Engineer: The target is a DUF1844 domain-containing protein from Thermotogaceae: MEEKKEKLSMKDLILLFFSTISARCWARLGLTEDEYGDFYQDLEEARLGIDMLDAIFNKIKGLVDEEVRREMEGVLSTLKLNYFHQYQKSKKKETKNA

The starting nanobody, numbered sequentially along its chain, is: QLQLVESGGGLVQAGGSLRLSCTASGSTYWMGWFRQGPGKEREFVAYIIVRDGSTYYADSVKGRFTISRDNAKNTLYLQMNSLKSEDTAVYYCAAYPSPFSFYRVWGKGTRVTVSS

Modelled complex:
Amino acid sequence: MEEKKEKLSMKDLILLFFSTISARCWARLGLTEDEYGDFYQDLEEARLGIDMLDAIFNKIKGLVDEEVRREMEGVLSTLKLNYFHQYQKSKKKETKNA
Amino acid sequence: QLQLVESGGGLVQAGGSLRLSCTASGSTYWMGWFRQGPGKEREFVAYIIVRDGSTYYADSVKGRFTISRDNAKNTLYLQMNSLKSEDTAVYYCAAYPSPFSFYRVWGKGTRVTVSS
Repeated sequence: MEEKKEKLSMKDLILLFFSTISARCWARLGLTEDEYGDFYQDLEEARLGIDMLDAIFNKIKGLVDEEVRREMEGVLSTLKLNYFHQYQKSKKKETKNA
Repeated sequence: QLQLVESGGGLVQAGGSLRLSCTASGSTYWMGWFRQGPGKEREFVAYIIVRDGSTYYADSVKGRFTISRDNAKNTLYLQMNSLKSEDTAVYYCAAYPSPFSFYRVWGKGTRVTVSS
């Protein structure tokens, strides 16, 4: 039986970028190690990534099957919630120091 | 390959308590509990962020359920107090296997039945 070889579709490439940006967002929230092995928070960078993931999701959600759509929506929702919480912690810390 | 094994499910009377456990075969940055009641879609219950210990709960379980983790054992817990018949479900442990995956890994589930 010969294995069928197929070219990576644009949809597959977009999903790869979604997962890669997602990972960077977690790192920029300071909640996972970044590509250098550091825990480093940069909430402006995290926000930019989350906004892009949201835009990508809204453009592609009708082109993927329901299971993939739900998984993308799930991680995006989790990132947004954690961004809000990390932002509030950062804001509370600034107010206390001011 | 990350694997998750749940335990601790059973039959309990309304108002009672139960503690679920989930042992992971490796490290993860995010672990959580979901449940699926009879005739219902799977729903979020709670999750924990491993790095800072932050916990997040569905409104329906706030104040009654407590999620926690033993880092040394790679084990996630769900302490369920003041149980109601509405809490009857199969409870699933979930984790992200890496930050590069938006697909969660799921355990096989453990059944919880709350009788009146």

Analyst: All structures and effects on binding here are model predictions, with no assay behind them.

Engineer: What does Y29S, in the binder's CDR1 loop, do?

Analyst: It is predicted to be very harmful, so the starting design remains the parent. Y29 rests against target W26 and T32 and hydrogen bonds to W26. With serine, the nanobody has no reliable placement on the target. Serine keeps a hydroxyl, but is probably too short to cover the surface the ring occupies.

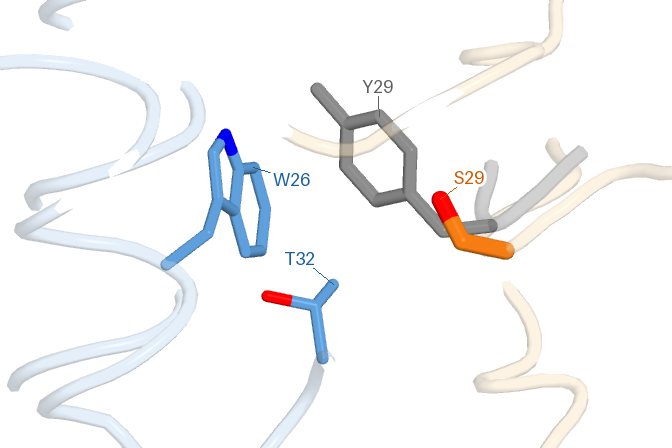
Y29S beside target W26 and T32, with the old side chain in gray, the new one in orange and target residues in blue. Dashes in these pictures mark polar contacts in a single prediction; the text goes by what most predictions agree on, which may be fewer bonds.

Engineer: How about Y47F, at the start of CDR2?

Analyst: That swap is predicted to diminish binding sharply. The parent's Y47 touches target T78 and hydrogen bonds to target N82, while the variant's binding mode is uncertain. Phenylalanine lacks only the hydroxyl, which suggests that a polar partner for N82 matters here.

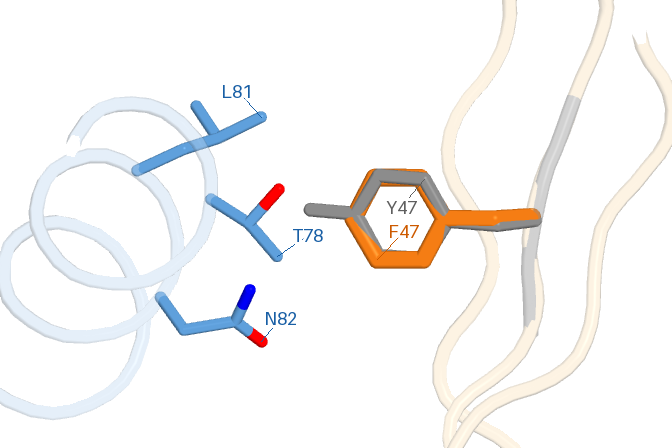
Y47F overlaid on the parent's pose, with target T78, L81 and N82.

Engineer: And I49F, within CDR2?

Analyst: It is predicted to be strongly deleterious. I49 fits among target W26, L31 and N82, and no convincing complex emerges with phenylalanine. Both side chains are hydrophobic, so the likely problem is shape: a broad, rigid ring may not fit where the branched isoleucine does.

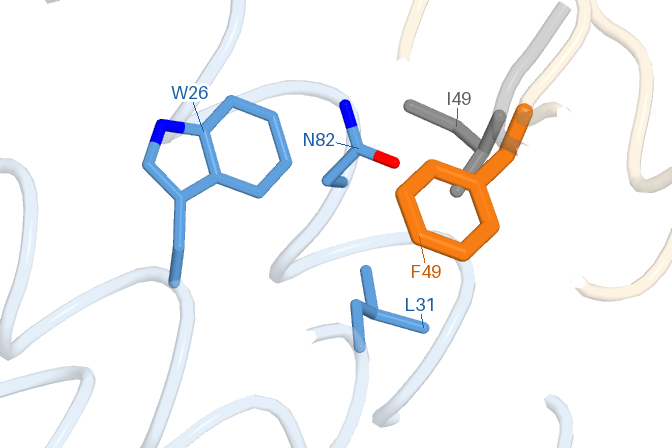
I49F among target W26, L31 and N82.

Engineer: What happens with Y56L, at the far end of CDR2?

Analyst: Binding is predicted to diminish greatly. Y56 lies against target N82 and H85 and hydrogen bonds to both. The leucine variant cannot be placed with confidence, perhaps because leucine offers these polar helix residues neither a flat ring nor a hydrogen-bonding group.

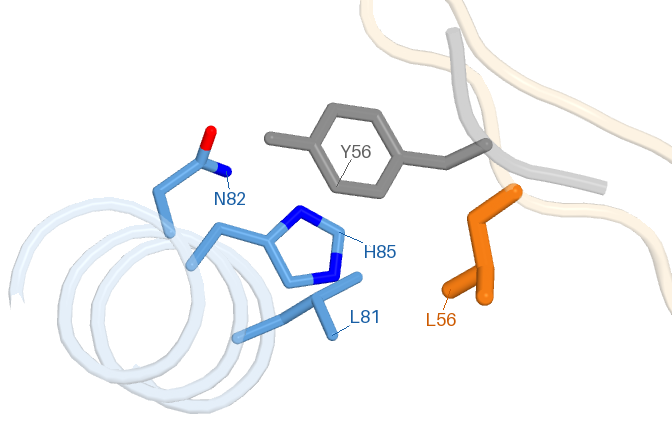
Y56L near target L81, N82 and H85.

Engineer: And Y56Q at the same position?

Analyst: This one is predicted to be harmful, though less so than leucine. Q56 touches target L81, as binder Y47 now does too, but the tyrosine's contacts with target N82 and H85 are gone. A flexible amide can form hydrogen bonds, yet polarity alone seems insufficient to replace the tyrosine.

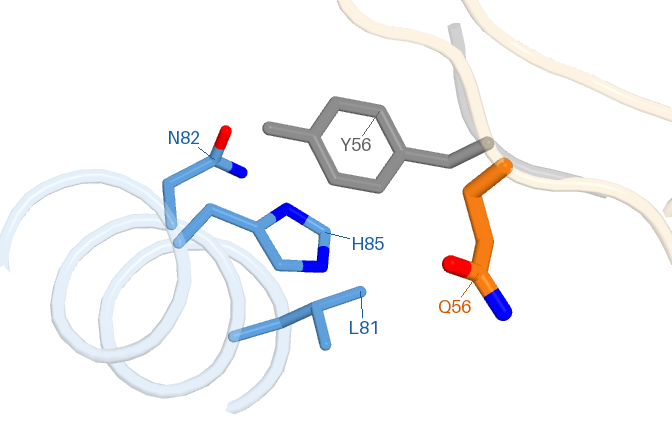
Y56Q with target L81, N82 and H85.

Engineer: How does R51V, in CDR2, compare with the parent?

Analyst: It is predicted to be deleterious. Valine meets target L31 and F39 just as arginine does, and binder R104 even adds a backbone hydrogen bond to target E71. The contacts do not explain the decline, although arginine's length or charge may play a part.

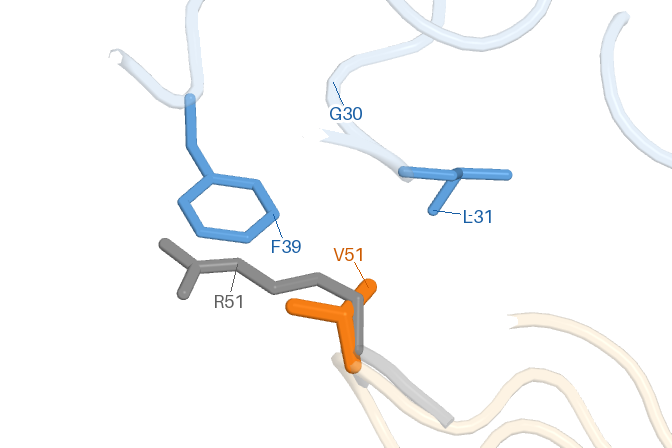
R51V beside target G30, L31 and F39.

Engineer: What about its neighbor, with D52L?

Analyst: The prediction is that it is very harmful. D52 hydrogen bonds to target Q86 and forms a salt bridge with target K89. Leucine's side chain can do neither, and the variant has no dependable docking position. A greasy group is probably a poor match for those polar partners.

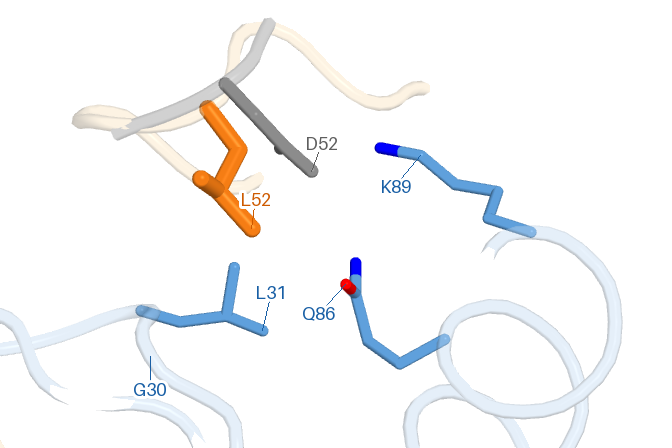
D52L superimposed on the parent's pose, with target G30, L31, Q86 and K89.

Engineer: In CDR3, what does F100W do?

Analyst: It is predicted to boost binding, and this variant becomes the parent. Tryptophan sits on target T20 and A23, as phenylalanine does. Elsewhere, binder Y96 gains a hydrogen bond to the backbone of target V75, and binder R104 gains a backbone hydrogen bond to target E71. The larger ring may settle the loop a little differently, making the benefit indirect.

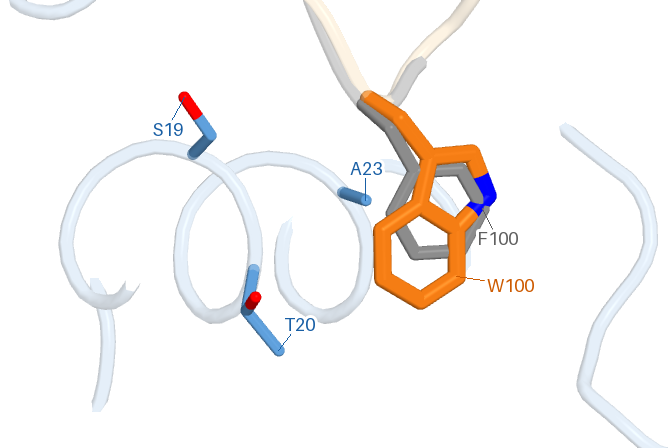
F100W against target S19, T20 and A23.

Engineer: On that parent, how does Y47V fare?

Analyst: It is predicted to be severely deleterious, and the modelled complex becomes unreliable. Valine is much shorter than the tyrosine that reaches target T78, and it has no group to bond with target N82. As with phenylalanine, the missing polar group is a plausible cause.

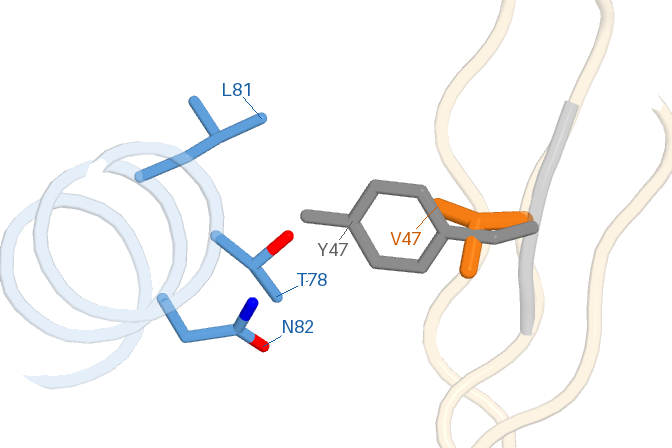
Y47V overlaid on the parent's pose, near target T78, L81 and N82.

Engineer: What is the outcome for Y56H?

Analyst: Histidine is predicted to diminish binding substantially. In this parent, Y56 contacts target L81, N82 and H85 and hydrogen bonds to N82. H56 keeps only the L81 contact. Although it is both aromatic and polar, it probably lacks the reach of tyrosine's ring and hydroxyl together.

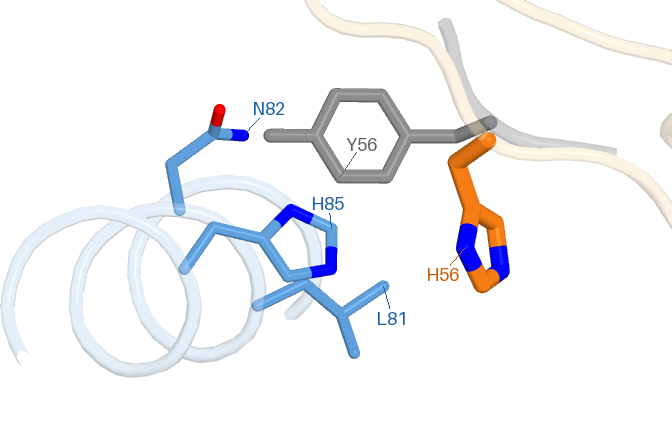
Y56H beside target L81, N82 and H85.

Engineer: And the same exchange at the other end of CDR2, Y47H?

Analyst: That is predicted to be beneficial, so the parent now carries Y47H/F100W. Histidine gives up the packing against target T78 but keeps the hydrogen bond to target N82. Phenylalanine and valine cannot make that bond, so all three swaps point to its importance. Why histidine surpasses tyrosine is not evident from the contacts.

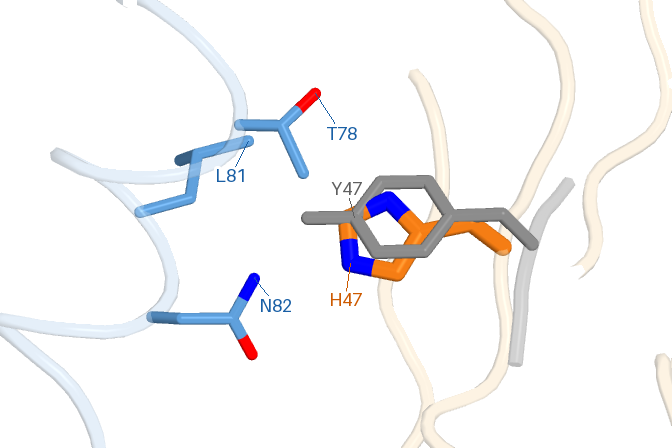
Y47H with target T78, L81 and N82.

Engineer: What comes of I49G?

Analyst: It is predicted to be highly harmful, leaving no trustworthy bound arrangement. Glycine removes the side chain that fills the space among target W26, L31 and N82, and it may loosen the backbone as well. Taken with I49F, this suggests that the site needs a hydrophobic group of intermediate size.

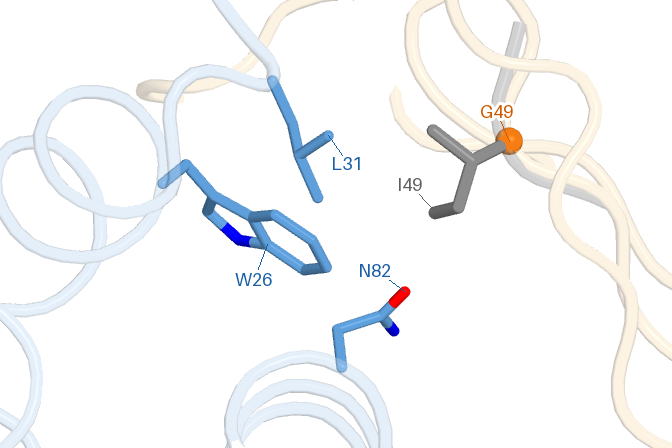
I49G placed on the parent's pose, among target W26, L31 and N82.

Engineer: How about Y96R, early in CDR3?

Analyst: Arginine there is predicted to diminish binding drastically. Y96 leans on target V75 and hydrogen bonds to its backbone, whereas the variant's position on the target is unresolved. Arginine can donate hydrogen bonds, but burying its charge against a valine is likely to be costly.

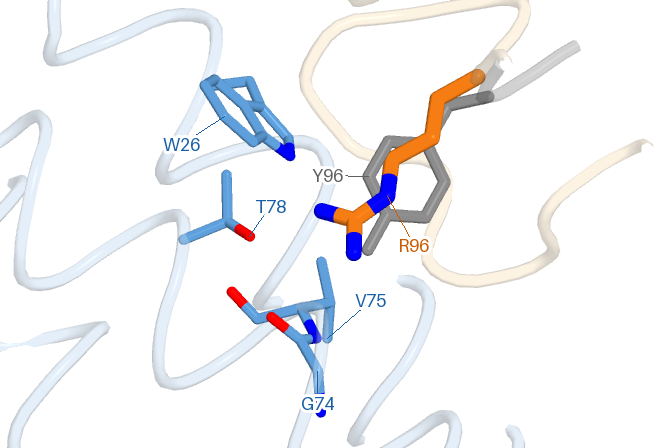
Y96R superimposed on the parent's pose, with target W26, G74, V75 and T78.

Engineer: Further along that loop, what does F102L do?

Analyst: It is predicted to be strongly deleterious. F102 nestles among target F18, S19, E71, M72 and V75, and leucine no longer reaches S19 or V75. Binder Y96 also loses its hydrogen bond to V75, binder Y103 its contact with target V68, and binder R104 its backbone bond to E71. The full ring appears to anchor the surrounding loop.

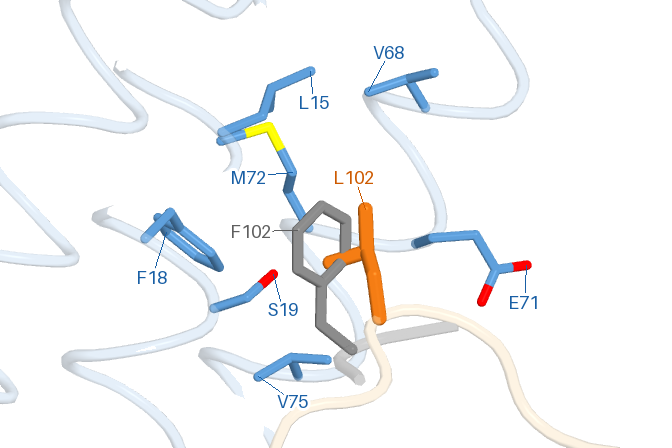
F102L among target L15, F18, S19, V68, E71, M72 and V75.

Engineer: What about W100S?

Analyst: It is predicted to be roughly neutral, and the parent keeps W100. Tryptophan covers target T20 and A23, while serine only grazes target S19 and A23. The contacts do not explain why losing so much bulk costs so little. This cautions against reading F100W as proof that the position needs a large ring.

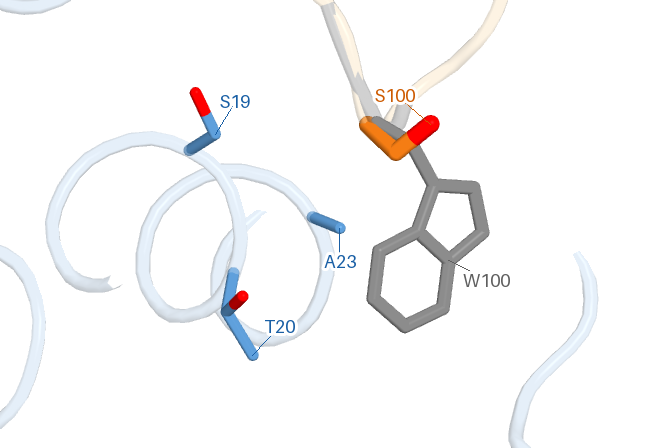
W100S near target S19, T20 and A23.

Engineer: Back in CDR1, how does Y29F fare?

Analyst: The swap is predicted to be helpful, and it joins Y47H/F100W in the parent. Phenylalanine loses the hydrogen bond to target W26 but still lies against W26 and T32. Binder W30 gains a hydrogen bond to target T78, binder Y56 bonds to target H85, and binder Y96 reaches T78, while binder I49 loses touch with W26. Set beside Y29S, this suggests that the ring matters and the hydroxyl is dispensable.

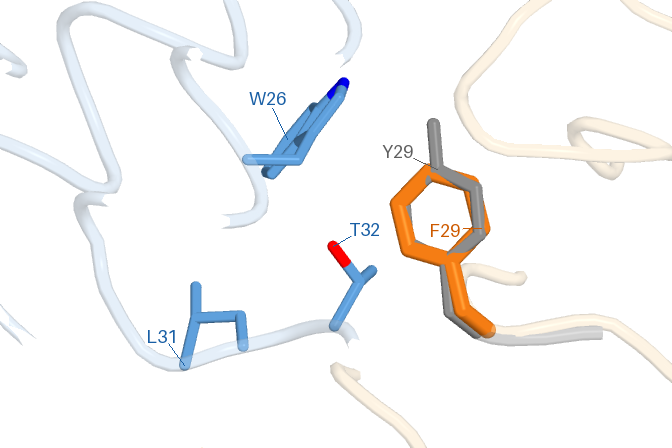
Y29F beside target W26, L31 and T32.

Engineer: What is the effect of S54R, in CDR2?

Analyst: It is predicted to be harmful, so serine stays. S54 hardly reaches target H85, whereas arginine lies against it and forms a hydrogen bond. However, target T78 loses both its hydrogen bond with binder W30 and its contact with binder Y96. The local gain may come at the expense of the fit elsewhere.

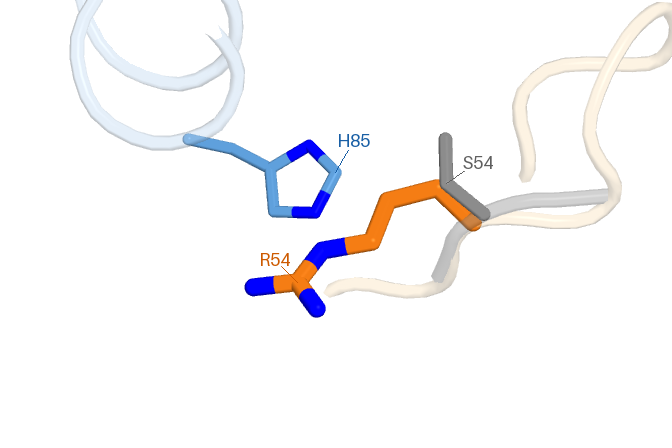
S54R next to target H85.

Engineer: And R104Q, near the end of CDR3?

Analyst: Binding is predicted to diminish, and the swap is not kept. Glutamine retains the backbone hydrogen bond to target E71 but loses the salt bridge. Binder I49 regains target W26, while binder Y56 loses its bond to target H85 and binder Y96 its contact with target T78. The missing charge pair is the simplest explanation, though those shifts may contribute.

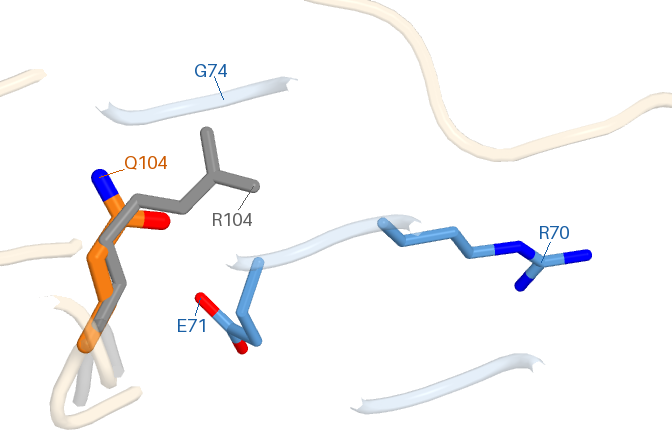
R104Q near target R70, E71 and G74.

Engineer: Which variant ranks highest overall?

Analyst: Y29F/Y47H/F100W, whose swaps together are predicted to boost binding greatly over the start, with a confidently modelled interface. Its sequence is: QLQLVESGGGLVQAGGSLRLSCTASGSTFWMGWFRQGPGKEREFVAHIIVRDGSTYYADSVKGRFTISRDNAKNTLYLQMNSLKSEDTAVYYCAAYPSPWSFYRVWGKGTRVTVSS

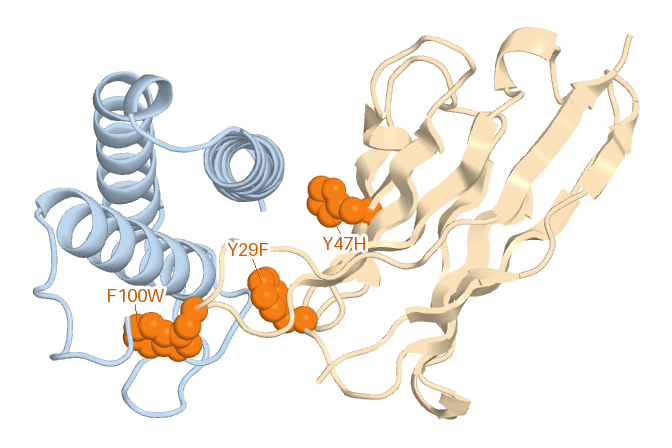
The whole complex, with the target in pale blue, the binder in pale orange and the Y29F/Y47H/F100W side chains as orange spheres.

Engineer: What does this target want from a binder?

Analyst: The predictions favor aromatic rings at several anchoring positions. Binder F102 fills the site around target F18, M72 and V75, binder Y96 lies on target V75 and T78, and binder F29 covers target W26 and T32 without needing a hydroxyl. Around target N82 and H85, they favor rings that can hydrogen bond at a suitable reach: histidine ahead of tyrosine at binder position 47, and tyrosine at 56.

They also favor the binder's medium-sized I49 against target L31, its long R51 over target L31 and F39, and its positive R104 opposite target E71. Aspartate is preferred to leucine at binder position 52, although its initial contacts are absent from the top variant. Position 100 is more tolerant, with tryptophan ahead of phenylalanine and serine about level with tryptophan.

On the binder, the predictions argue against replacing the rings at 29, 56, 96 or 102 with nonaromatic side chains, removing the hydrogen-bonding group at 47, enlarging or emptying 49, and neutralizing 51, 52 or 104. They also disfavor arginine at 54, where an added contact comes with losses elsewhere in the interface.